The target is the bacterial putative L-lactate dehydrogenase operon regulatory protein.

Target sequence: MADDPDYSFDILEARYAIEASTAWHAAMRATPGDKEKIQLCFEATLSEDPDIASQADVRFHLAIAEASHNIVLLQTMRGFFDVLQSSVKHSRQRMYLVPPVFSQLTEQHQAVIDAIFAGDADGARKAMMAHLSFVHTTMKRFDERSGSPRTDYPPAR

Starting binder sequence: HDDDEDIDALEKVLLALLSIVGRILRRKRKNGGSDDSGEVLRSMMRVLMSLLRTVRRARRNGDPIDFDDAMDQIQDIMRDIARFIQ

Predicted structure:
Amino acid sequence: MADDPDYSFDILEARYAIEASTAWHAAMRATPGDKEKIQLCFEATLSEDPDIASQADVRFHLAIAEASHNIVLLQTMRGFFDVLQSSVKHSRQRMYLVPPVFSQLTEQHQAVIDAIFAGDADGARKAMMAHLSFVHTTMKRFDERSGSPRTDYPPAR
Amino acid sequence: HDDDEDIDALEKVLLALLSIVGRILRRKRKNGGSDDSGEVLRSMMRVLMSLLRTVRRARRNGDPIDFDDAMDQIQDIMRDIARFIQ
Repeated sequence: MADDPDYSFDILEARYAIEASTAWHAAMRATPGDKEKIQLCFEATLSEDPDIASQADVRFHLAIAEASHNIVLLQTMRGFFDVLQSSVKHSRQRMYLVPPVFSQLTEQHQAVIDAIFAGDADGARKAMMAHLSFVHTTMKRFDERSGSPRTDYPPAR
Repeated sequence: HDDDEDIDALEKVLLALLSIVGRILRRKRKNGGSDDSGEVLRSMMRVLMSLLRTVRRARRNGDPIDFDDAMDQIQDIMRDIARFIQ
């Protein structure tokens, strides 16, 4: 079942391992052109249309993988989002429909950008891991509420 | 493009995929899943483990590794995972 919560969490665990590395390497290797692309993808996540915002979220993470300049990590992330991420599309779109969650995603994406643009590799890794931890916690809360996010979520820690 | 960095990245990817497949297999056995679906998952694990051994030998001994072939097999596994869960 594409909406199985345990499978969604398995996907997030793989993203932790891979995207900690892409963020770290992007901080060390991003060119000015890479930084411009990352910024443009981030701005697209601010769309009021949750389909557009959630697709831009994928492009944002792929732009960071491109900026890592590691072909193994990049091709893995491309395959992962093309094949595996489609099974969690519903959960991803729901996160952009809840204003406190949307605000937190935006802050977390900005924190990742700030670390990458500063060349702070360890900071970029930590910010990405914090972001994916928030996504994990939020998806778990959606499952416990039977998919009806009606109340504000606490800020991510 | 440093081959050591590519080998490190490949190992990370293989370990992540093994974790995914292993968790799915445990969940299927816990829920009484069919022997056919478990066999597909075990076949995926055998391919991933074989690749992991190849990568670890390459790191240890400096043996060459065919990255294109490894990535093709990884992509096939990712497609199999996606079709399996649909």

All structures and binding outcomes here come from computed predictions of the interface, with nothing measured.

## Step 1: Position 31

The first substitution in the binder is p.Asn31His, in helix 1, where Asn31 has no lasting contact with the target. Predicted affinity is essentially unchanged. Histidine finds no steady partner either, which probably explains the indifference. The starting binder remains the working design, the one on which the next step is built.

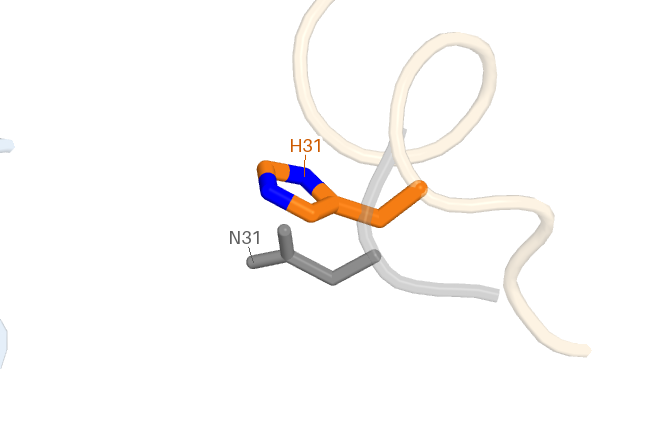
Close-up of p.Asn31His with the old side chain gray and the new one orange; target residues, blue in other close-ups, are too distant to be drawn. Dashes in these pictures mark polar contacts in a single prediction; some don't hold up in repeat predictions, and the text doesn't count them.

## Step 2: Positions 23 and 81

This step pairs p.Arg23His in helix 1 with p.Ile81Val in helix 3. Arg23 forms salt bridges with target Asp10 and Glu13, while Ile81 rests against target Leu84. Predicted affinity is much lower, and both substitutions are dropped.

The variant cannot be placed reliably on the target. Histidine is shorter than arginine and mostly neutral, so losing the salt bridges is a plausible cause, though the smaller valine may contribute.

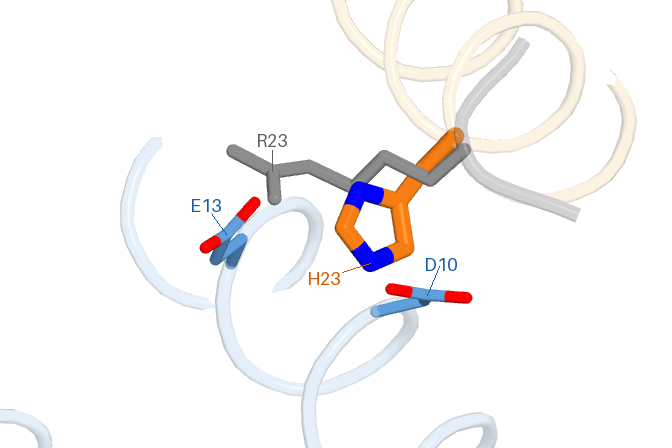
The p.Arg23His substitution beside target Asp10 and Glu13.

## Step 3: Positions 78 and 82

Helix 3 receives p.Met78Glu and p.Ala82Met. Met78 lies over target Gly79 and Phe80, and Ala82 touches target Val83. The pair gives far lower predicted affinity and is set aside.

No dependable binding arrangement emerges. Burying a carboxylate against a nonpolar surface is generally costly, and methionine may crowd the space that alanine fills. Either could account for the loss.

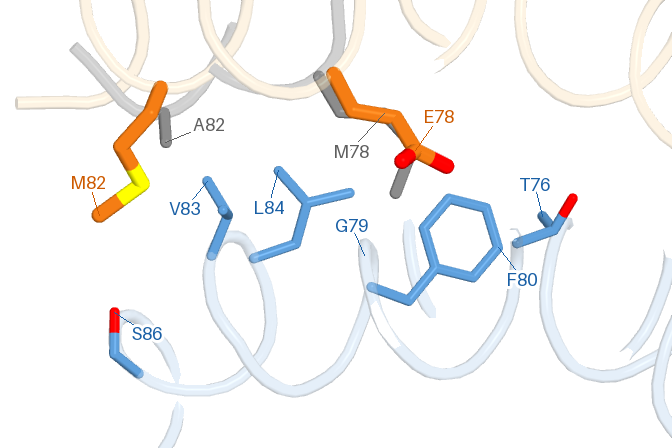
The p.Met78Glu and p.Ala82Met substitutions with target Thr76, Gly79, Phe80, Val83, Leu84 and Ser86.

## Step 4: Position 20

The substitution p.Ile20Leu alters a helix 1 residue that touches target Asp10 and Ala14. Predicted affinity is higher, and this variant becomes the working design.

Leu20 still meets target Asp10 but trades Ala14 for Ile11. Elsewhere, binder Gln86 gains a hydrogen bond to target Ser86. Leucine and isoleucine are the same size but branch at different carbons, so the benefit likely comes from shape.

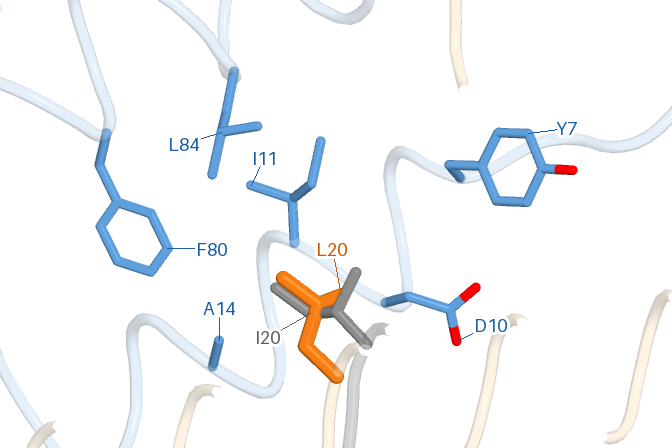
The p.Ile20Leu substitution among target Tyr7, Asp10, Ile11, Ala14, Phe80 and Leu84.

## Step 5: Positions 23 and 75

Next come p.Arg23Met and p.Gln75Lys. Arg23 now lies against target Asp10 and Glu13, forming a salt bridge with the former. Binder Gln75, in helix 3, hydrogen-bonds to the backbone of the target's own Gln75. Predicted affinity falls sharply, so the working design stays as it is.

The modelled complex is too uncertain to assign contacts. Methionine offers length without charge, and this result, together with step 2, suggests that position 23 needs its positive charge. Neither step tests that position alone.

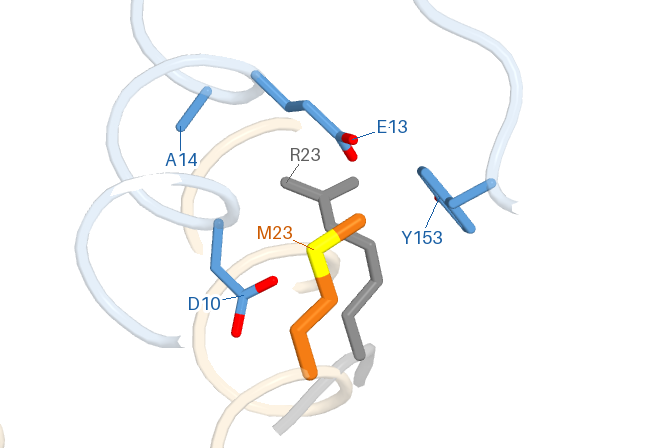
The p.Arg23Met substitution near target Asp10, Glu13, Ala14 and Tyr153.

## Step 6: Positions 6 and 13

Both p.Asp6Asn and p.Val13His fall in helix 1. Asp6 only grazes target Asn70 and Val72, whereas Val13 sits against target Thr76. The result is much lower predicted affinity, and neither is kept.

The binder has no trustworthy placement. A bulkier, polar histidine may fit poorly where valine sits, although removing the charge at position 6 could also matter.

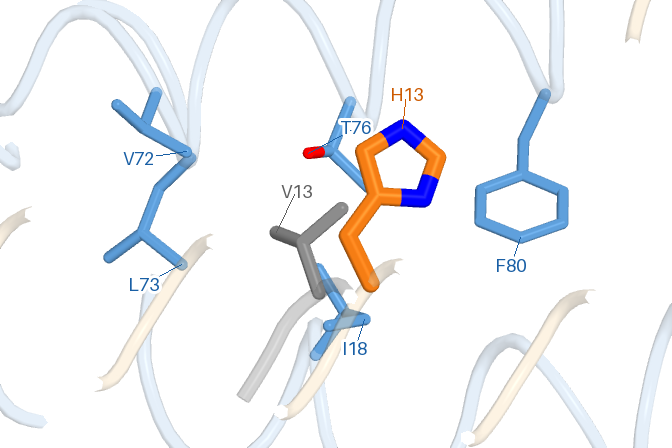
The p.Val13His substitution with target Ile18, Val72, Leu73, Thr76 and Phe80.

## Step 7: Positions 31 and 82

Here p.Asn31Glu accompanies p.Ala82Leu. Asn31 still lacks a steady partner, and Ala82 touches target Val83. Predicted affinity is far lower, and the variant is discarded.

Its position on the target is unresolved. As in step 3, a larger side chain replaces Ala82, hinting that there is little room beside target Val83. An effect of the added negative charge cannot be excluded.

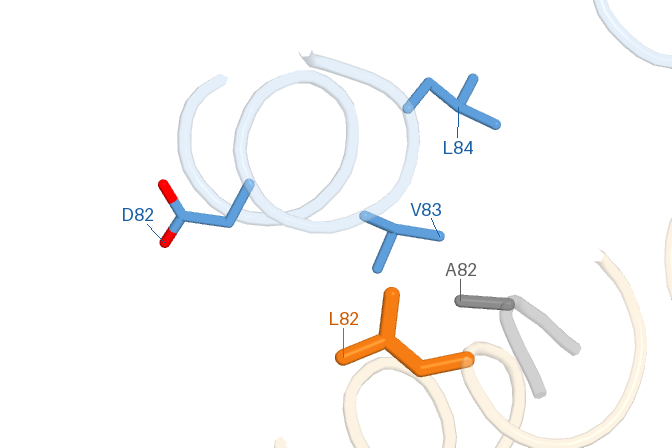
The p.Ala82Leu substitution next to target Asp82, Val83 and Leu84.

## Step 8: Positions 24 and 27

This step introduces p.Ile24Thr and p.Arg27Met in helix 1. Ile24 contacts target Tyr7, and Arg27 forms a salt bridge with target Asp10. Together they lower predicted affinity greatly and are not carried forward.

The prediction yields no reliable complex. Threonine offers less nonpolar surface to the tyrosine, and methionine cannot form a salt bridge, so both interactions may suffer.

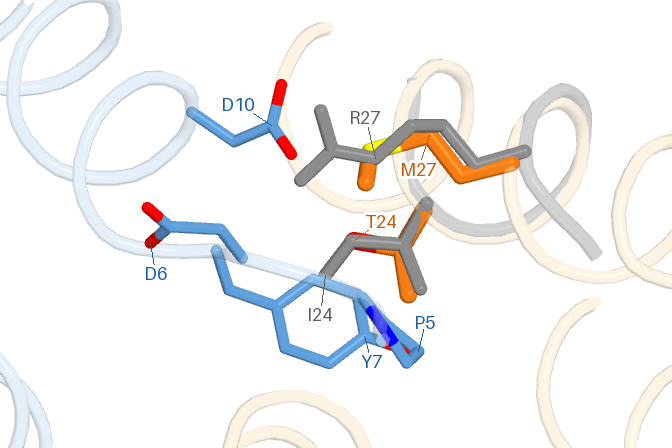
The p.Arg27Met and p.Ile24Thr variant laid onto the earlier design's pose, with target Pro5, Asp6, Tyr7 and Asp10.

## Step 9: Positions 17 and 31

The substitutions are p.Leu17Ala and p.Asn31Gly, both in helix 1. Leu17 leans on target Phe80, while Asn31 has no regular contact. Predicted affinity ends up much lower, leaving the working design in place.

No clear binding mode is found. Alanine probably cannot reach the phenylalanine ring, and glycine may also loosen the helix.

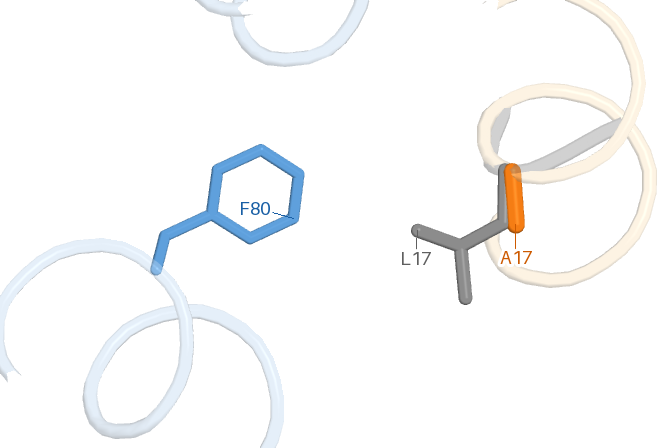
The p.Leu17Ala substitution beside target Phe80, with the variant laid onto the earlier design's pose.

## Step 10: Positions 20 and 85

Now p.Leu20Ile restores the starting residue at position 20, and p.Ile85Leu changes the end of helix 3. Leu20 touches target Asp10 and Ile11, and Ile85 touches target Tyr7. Predicted affinity is far lower, and the pair is rejected.

Ile20 meets target Asp10, Ile11 and Ala14, and Leu85 stays against target Tyr7. However, binder Ile81 loses target Leu84, and binder Gln86 loses its hydrogen bond to target Ser86. Undoing step 4 likely explains part of the decline, with the share due to Leu85 unknown. Touching more neighbors need not mean a better fit.

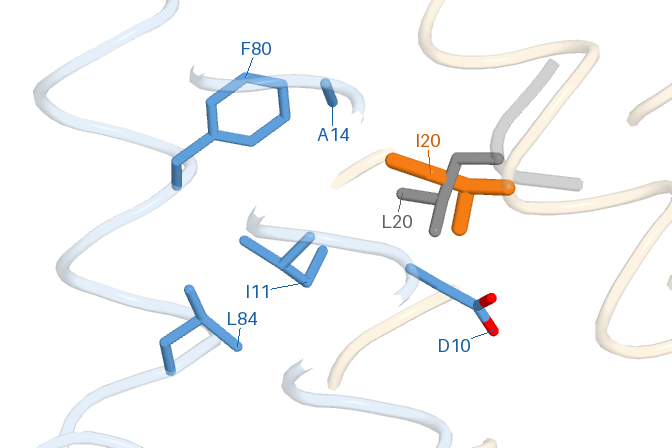
The p.Leu20Ile substitution among target Asp10, Ile11, Ala14, Phe80 and Leu84.

## Step 11: Position 3

The substitution p.Asp3Asn removes a charge from the binder's N-terminal loop, where Asp3 has no persistent target contact. Predicted affinity stays about level, and the working design retains Asp3.

Asn3 is likewise unengaged. The hydrogen bond from binder Gln86 to target Ser86 disappears, which suggests that this bond contributes little.

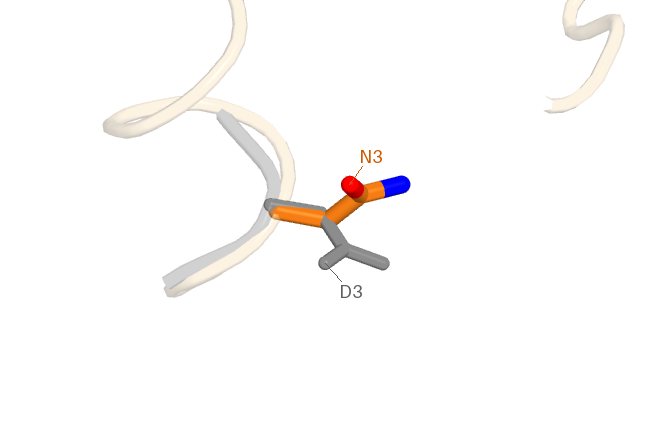
The p.Asp3Asn substitution, with no target residue near enough to draw.

## Step 12: Positions 5 and 81

This step combines p.Glu5Asn in helix 1 with p.Ile81Arg in helix 3. Glu5 forms a salt bridge with target Arg29, and Ile81 contacts target Leu84. A large drop in predicted affinity follows, so both are abandoned.

The binder cannot be positioned with confidence. Asparagine gives up a charge pair, and arginine brings a long, charged side chain to a nonpolar patch. Both are plausible liabilities.

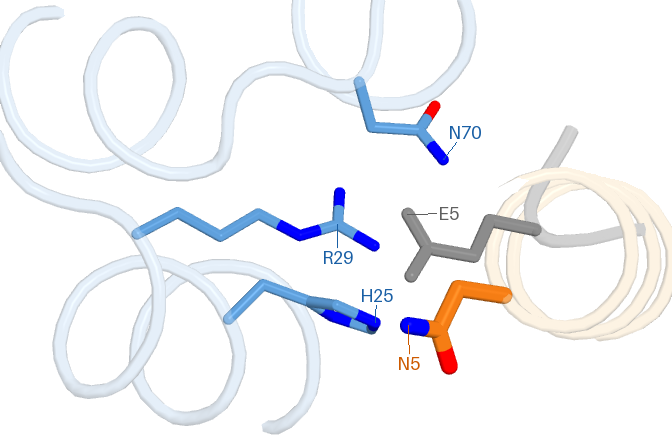
The p.Glu5Asn substitution near target His25, Arg29 and Asn70.

## Step 13: Positions 71 and 85

Helix 3 takes p.Met71Ser and p.Ile85Leu. Met71 lies against target Val72 and Gln75, and Ile85 against target Tyr7. Predicted affinity comes out higher, and both join the working design.

Ser71 touches target Ile71 and Val72, while Leu85 keeps the tyrosine contact. Along helix 1, binder Glu5 leaves target Arg29 for Trp24, binder Asp6 takes over the salt bridge, and binder Val13 replaces Ala9 against target Val72. Binder Gln75 loses its hydrogen bond to the target backbone. The smaller serine may let the helices settle differently, though its effect is not separated from that of Leu85.

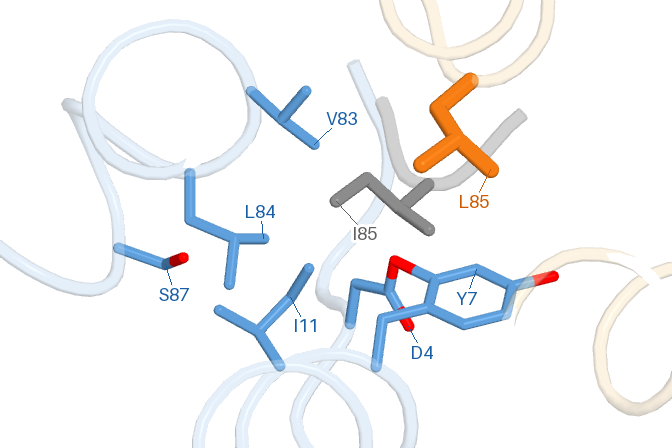
The p.Ile85Leu substitution with target Asp4, Tyr7, Ile11, Val83, Leu84 and Ser87.

## Step 14: Positions 27 and 78

The next pair is p.Arg27Lys and p.Met78Phe. In the working design, Arg27 rests on target Tyr7, and Met78 on target Gly79 and Phe80. The variant has higher predicted affinity and becomes the working design.

Lys27 touches target Pro5 and Tyr7, hydrogen-bonds to the backbone of target Asp6 and forms a salt bridge with target Asp10. Phe78 spreads across target Thr76, Gly79, Phe80 and Val83. Binder Arg23 also regains its salt bridge with target Glu13, while binder Ser71 parts from target Val72. The ring plausibly fills the hollow over the glycine, and lysine may place its charge better. Either or both could supply the gain.

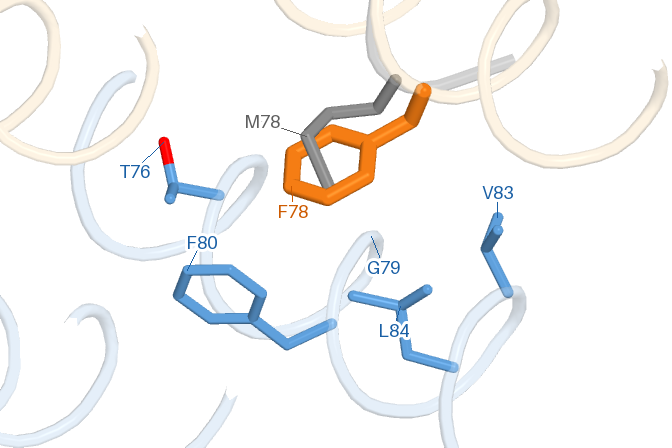
The p.Met78Phe substitution against target Thr76, Gly79, Phe80, Val83 and Leu84.

## Step 15: Positions 24 and 71

Here p.Ile24Val is made with p.Ser71Met. Ile24 contacts target Tyr7, and Ser71 contacts target Ile71. Predicted affinity is much lower, and neither is adopted.

Val24 still reaches the tyrosine, and Met71 returns to target Val72 and Gln75. Binder Glu5 switches from target Trp24 back to Arg29, binder Asp3 loses a salt bridge it has acquired with that arginine, and binder Asp6 loses a hydrogen bond to target His25. Methionine may be reversing the rearrangement of step 13, although the shorter valine could add to the loss.

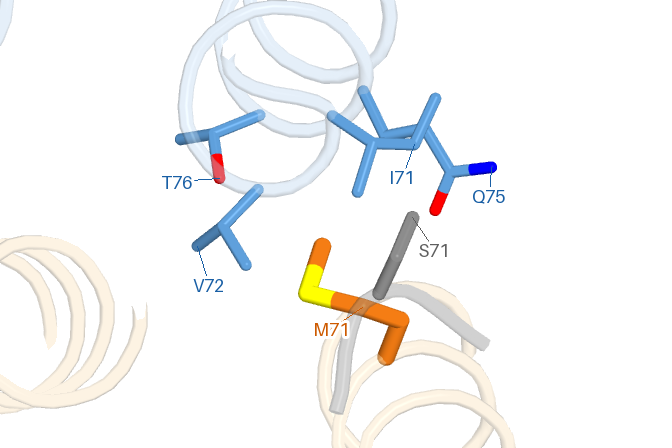
The p.Ser71Met substitution beside target Ile71, Val72, Gln75 and Thr76.

## Step 16: Positions 6 and 71

This step joins p.Asp6Asn to p.Ser71Met. Asp6 hydrogen-bonds to target His25 and Asn70 and forms a salt bridge with target Arg29, while Ser71 touches target Ile71. The combination leaves predicted affinity far lower and is not retained.

Both new residues lie against target Val72. Again binder Glu5 moves from target Trp24 to Arg29, and binder Asp3 loses its salt bridge. The recurring pattern points to Met71, but losing the polar contacts of Asp6 may matter too.

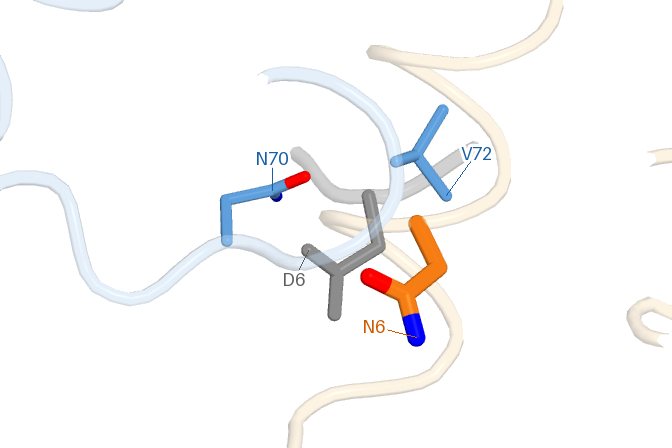
The p.Asp6Asn substitution with target Asn70 and Val72, the old binder laid onto the new pose.

## What the predictions favor

The best design comes from step 14 and carries p.Ile20Leu, p.Arg27Lys, p.Met71Ser, p.Met78Phe and p.Ile85Leu. Its interface is modelled confidently, and its predicted affinity is far higher than the starting binder's.

Final sequence: HDDDEDIDALEKVLLALLSLVGRILRKKRKNGGSDDSGEVLRSMMRVLMSLLRTVRRARRNGDPIDFDDASDQIQDIFRDIARFLQ

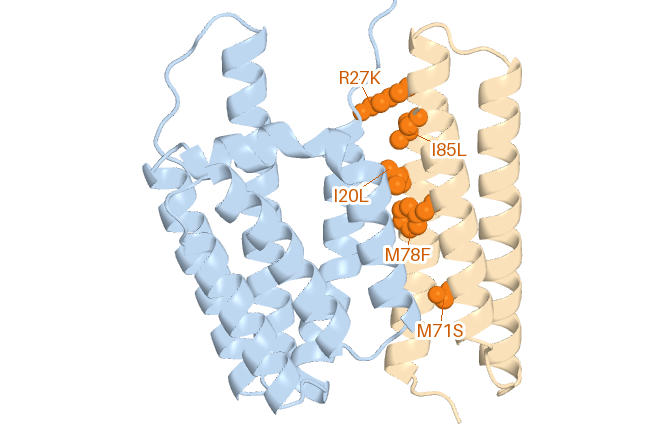
The whole final complex, with the target pale blue, the binder pale orange and side chains that differ from the start as orange spheres.

The predictions favor a nonpolar face built from binder helices 1 and 3. It places Val13 against target Ile18, Val72 and Thr76, Leu17 against target Phe80, Leu20 against target Ile11, Ile24 against target Tyr7, and Phe78 over target Gly79. Binder Ile81 and Ala82 meet target Val83. Only the benefit of Leu20 is isolated by a single substitution, so the other preferences are inferred from pairs.

Around this face, the models favor complementary charges: positive side chains at binder positions 23 and 27 near target Asp10 and Glu13, and acidic ones at positions 3, 5 and 6 near target His25 and Arg29. Small residues appear to suit positions 71 and 82. The changes to avoid, by these predictions, are adding bulk at those two sites, neutralizing positions 6, 23 or 27, shortening the nonpolar side chains, and putting polar or charged groups at positions 13, 24, 78 or 81.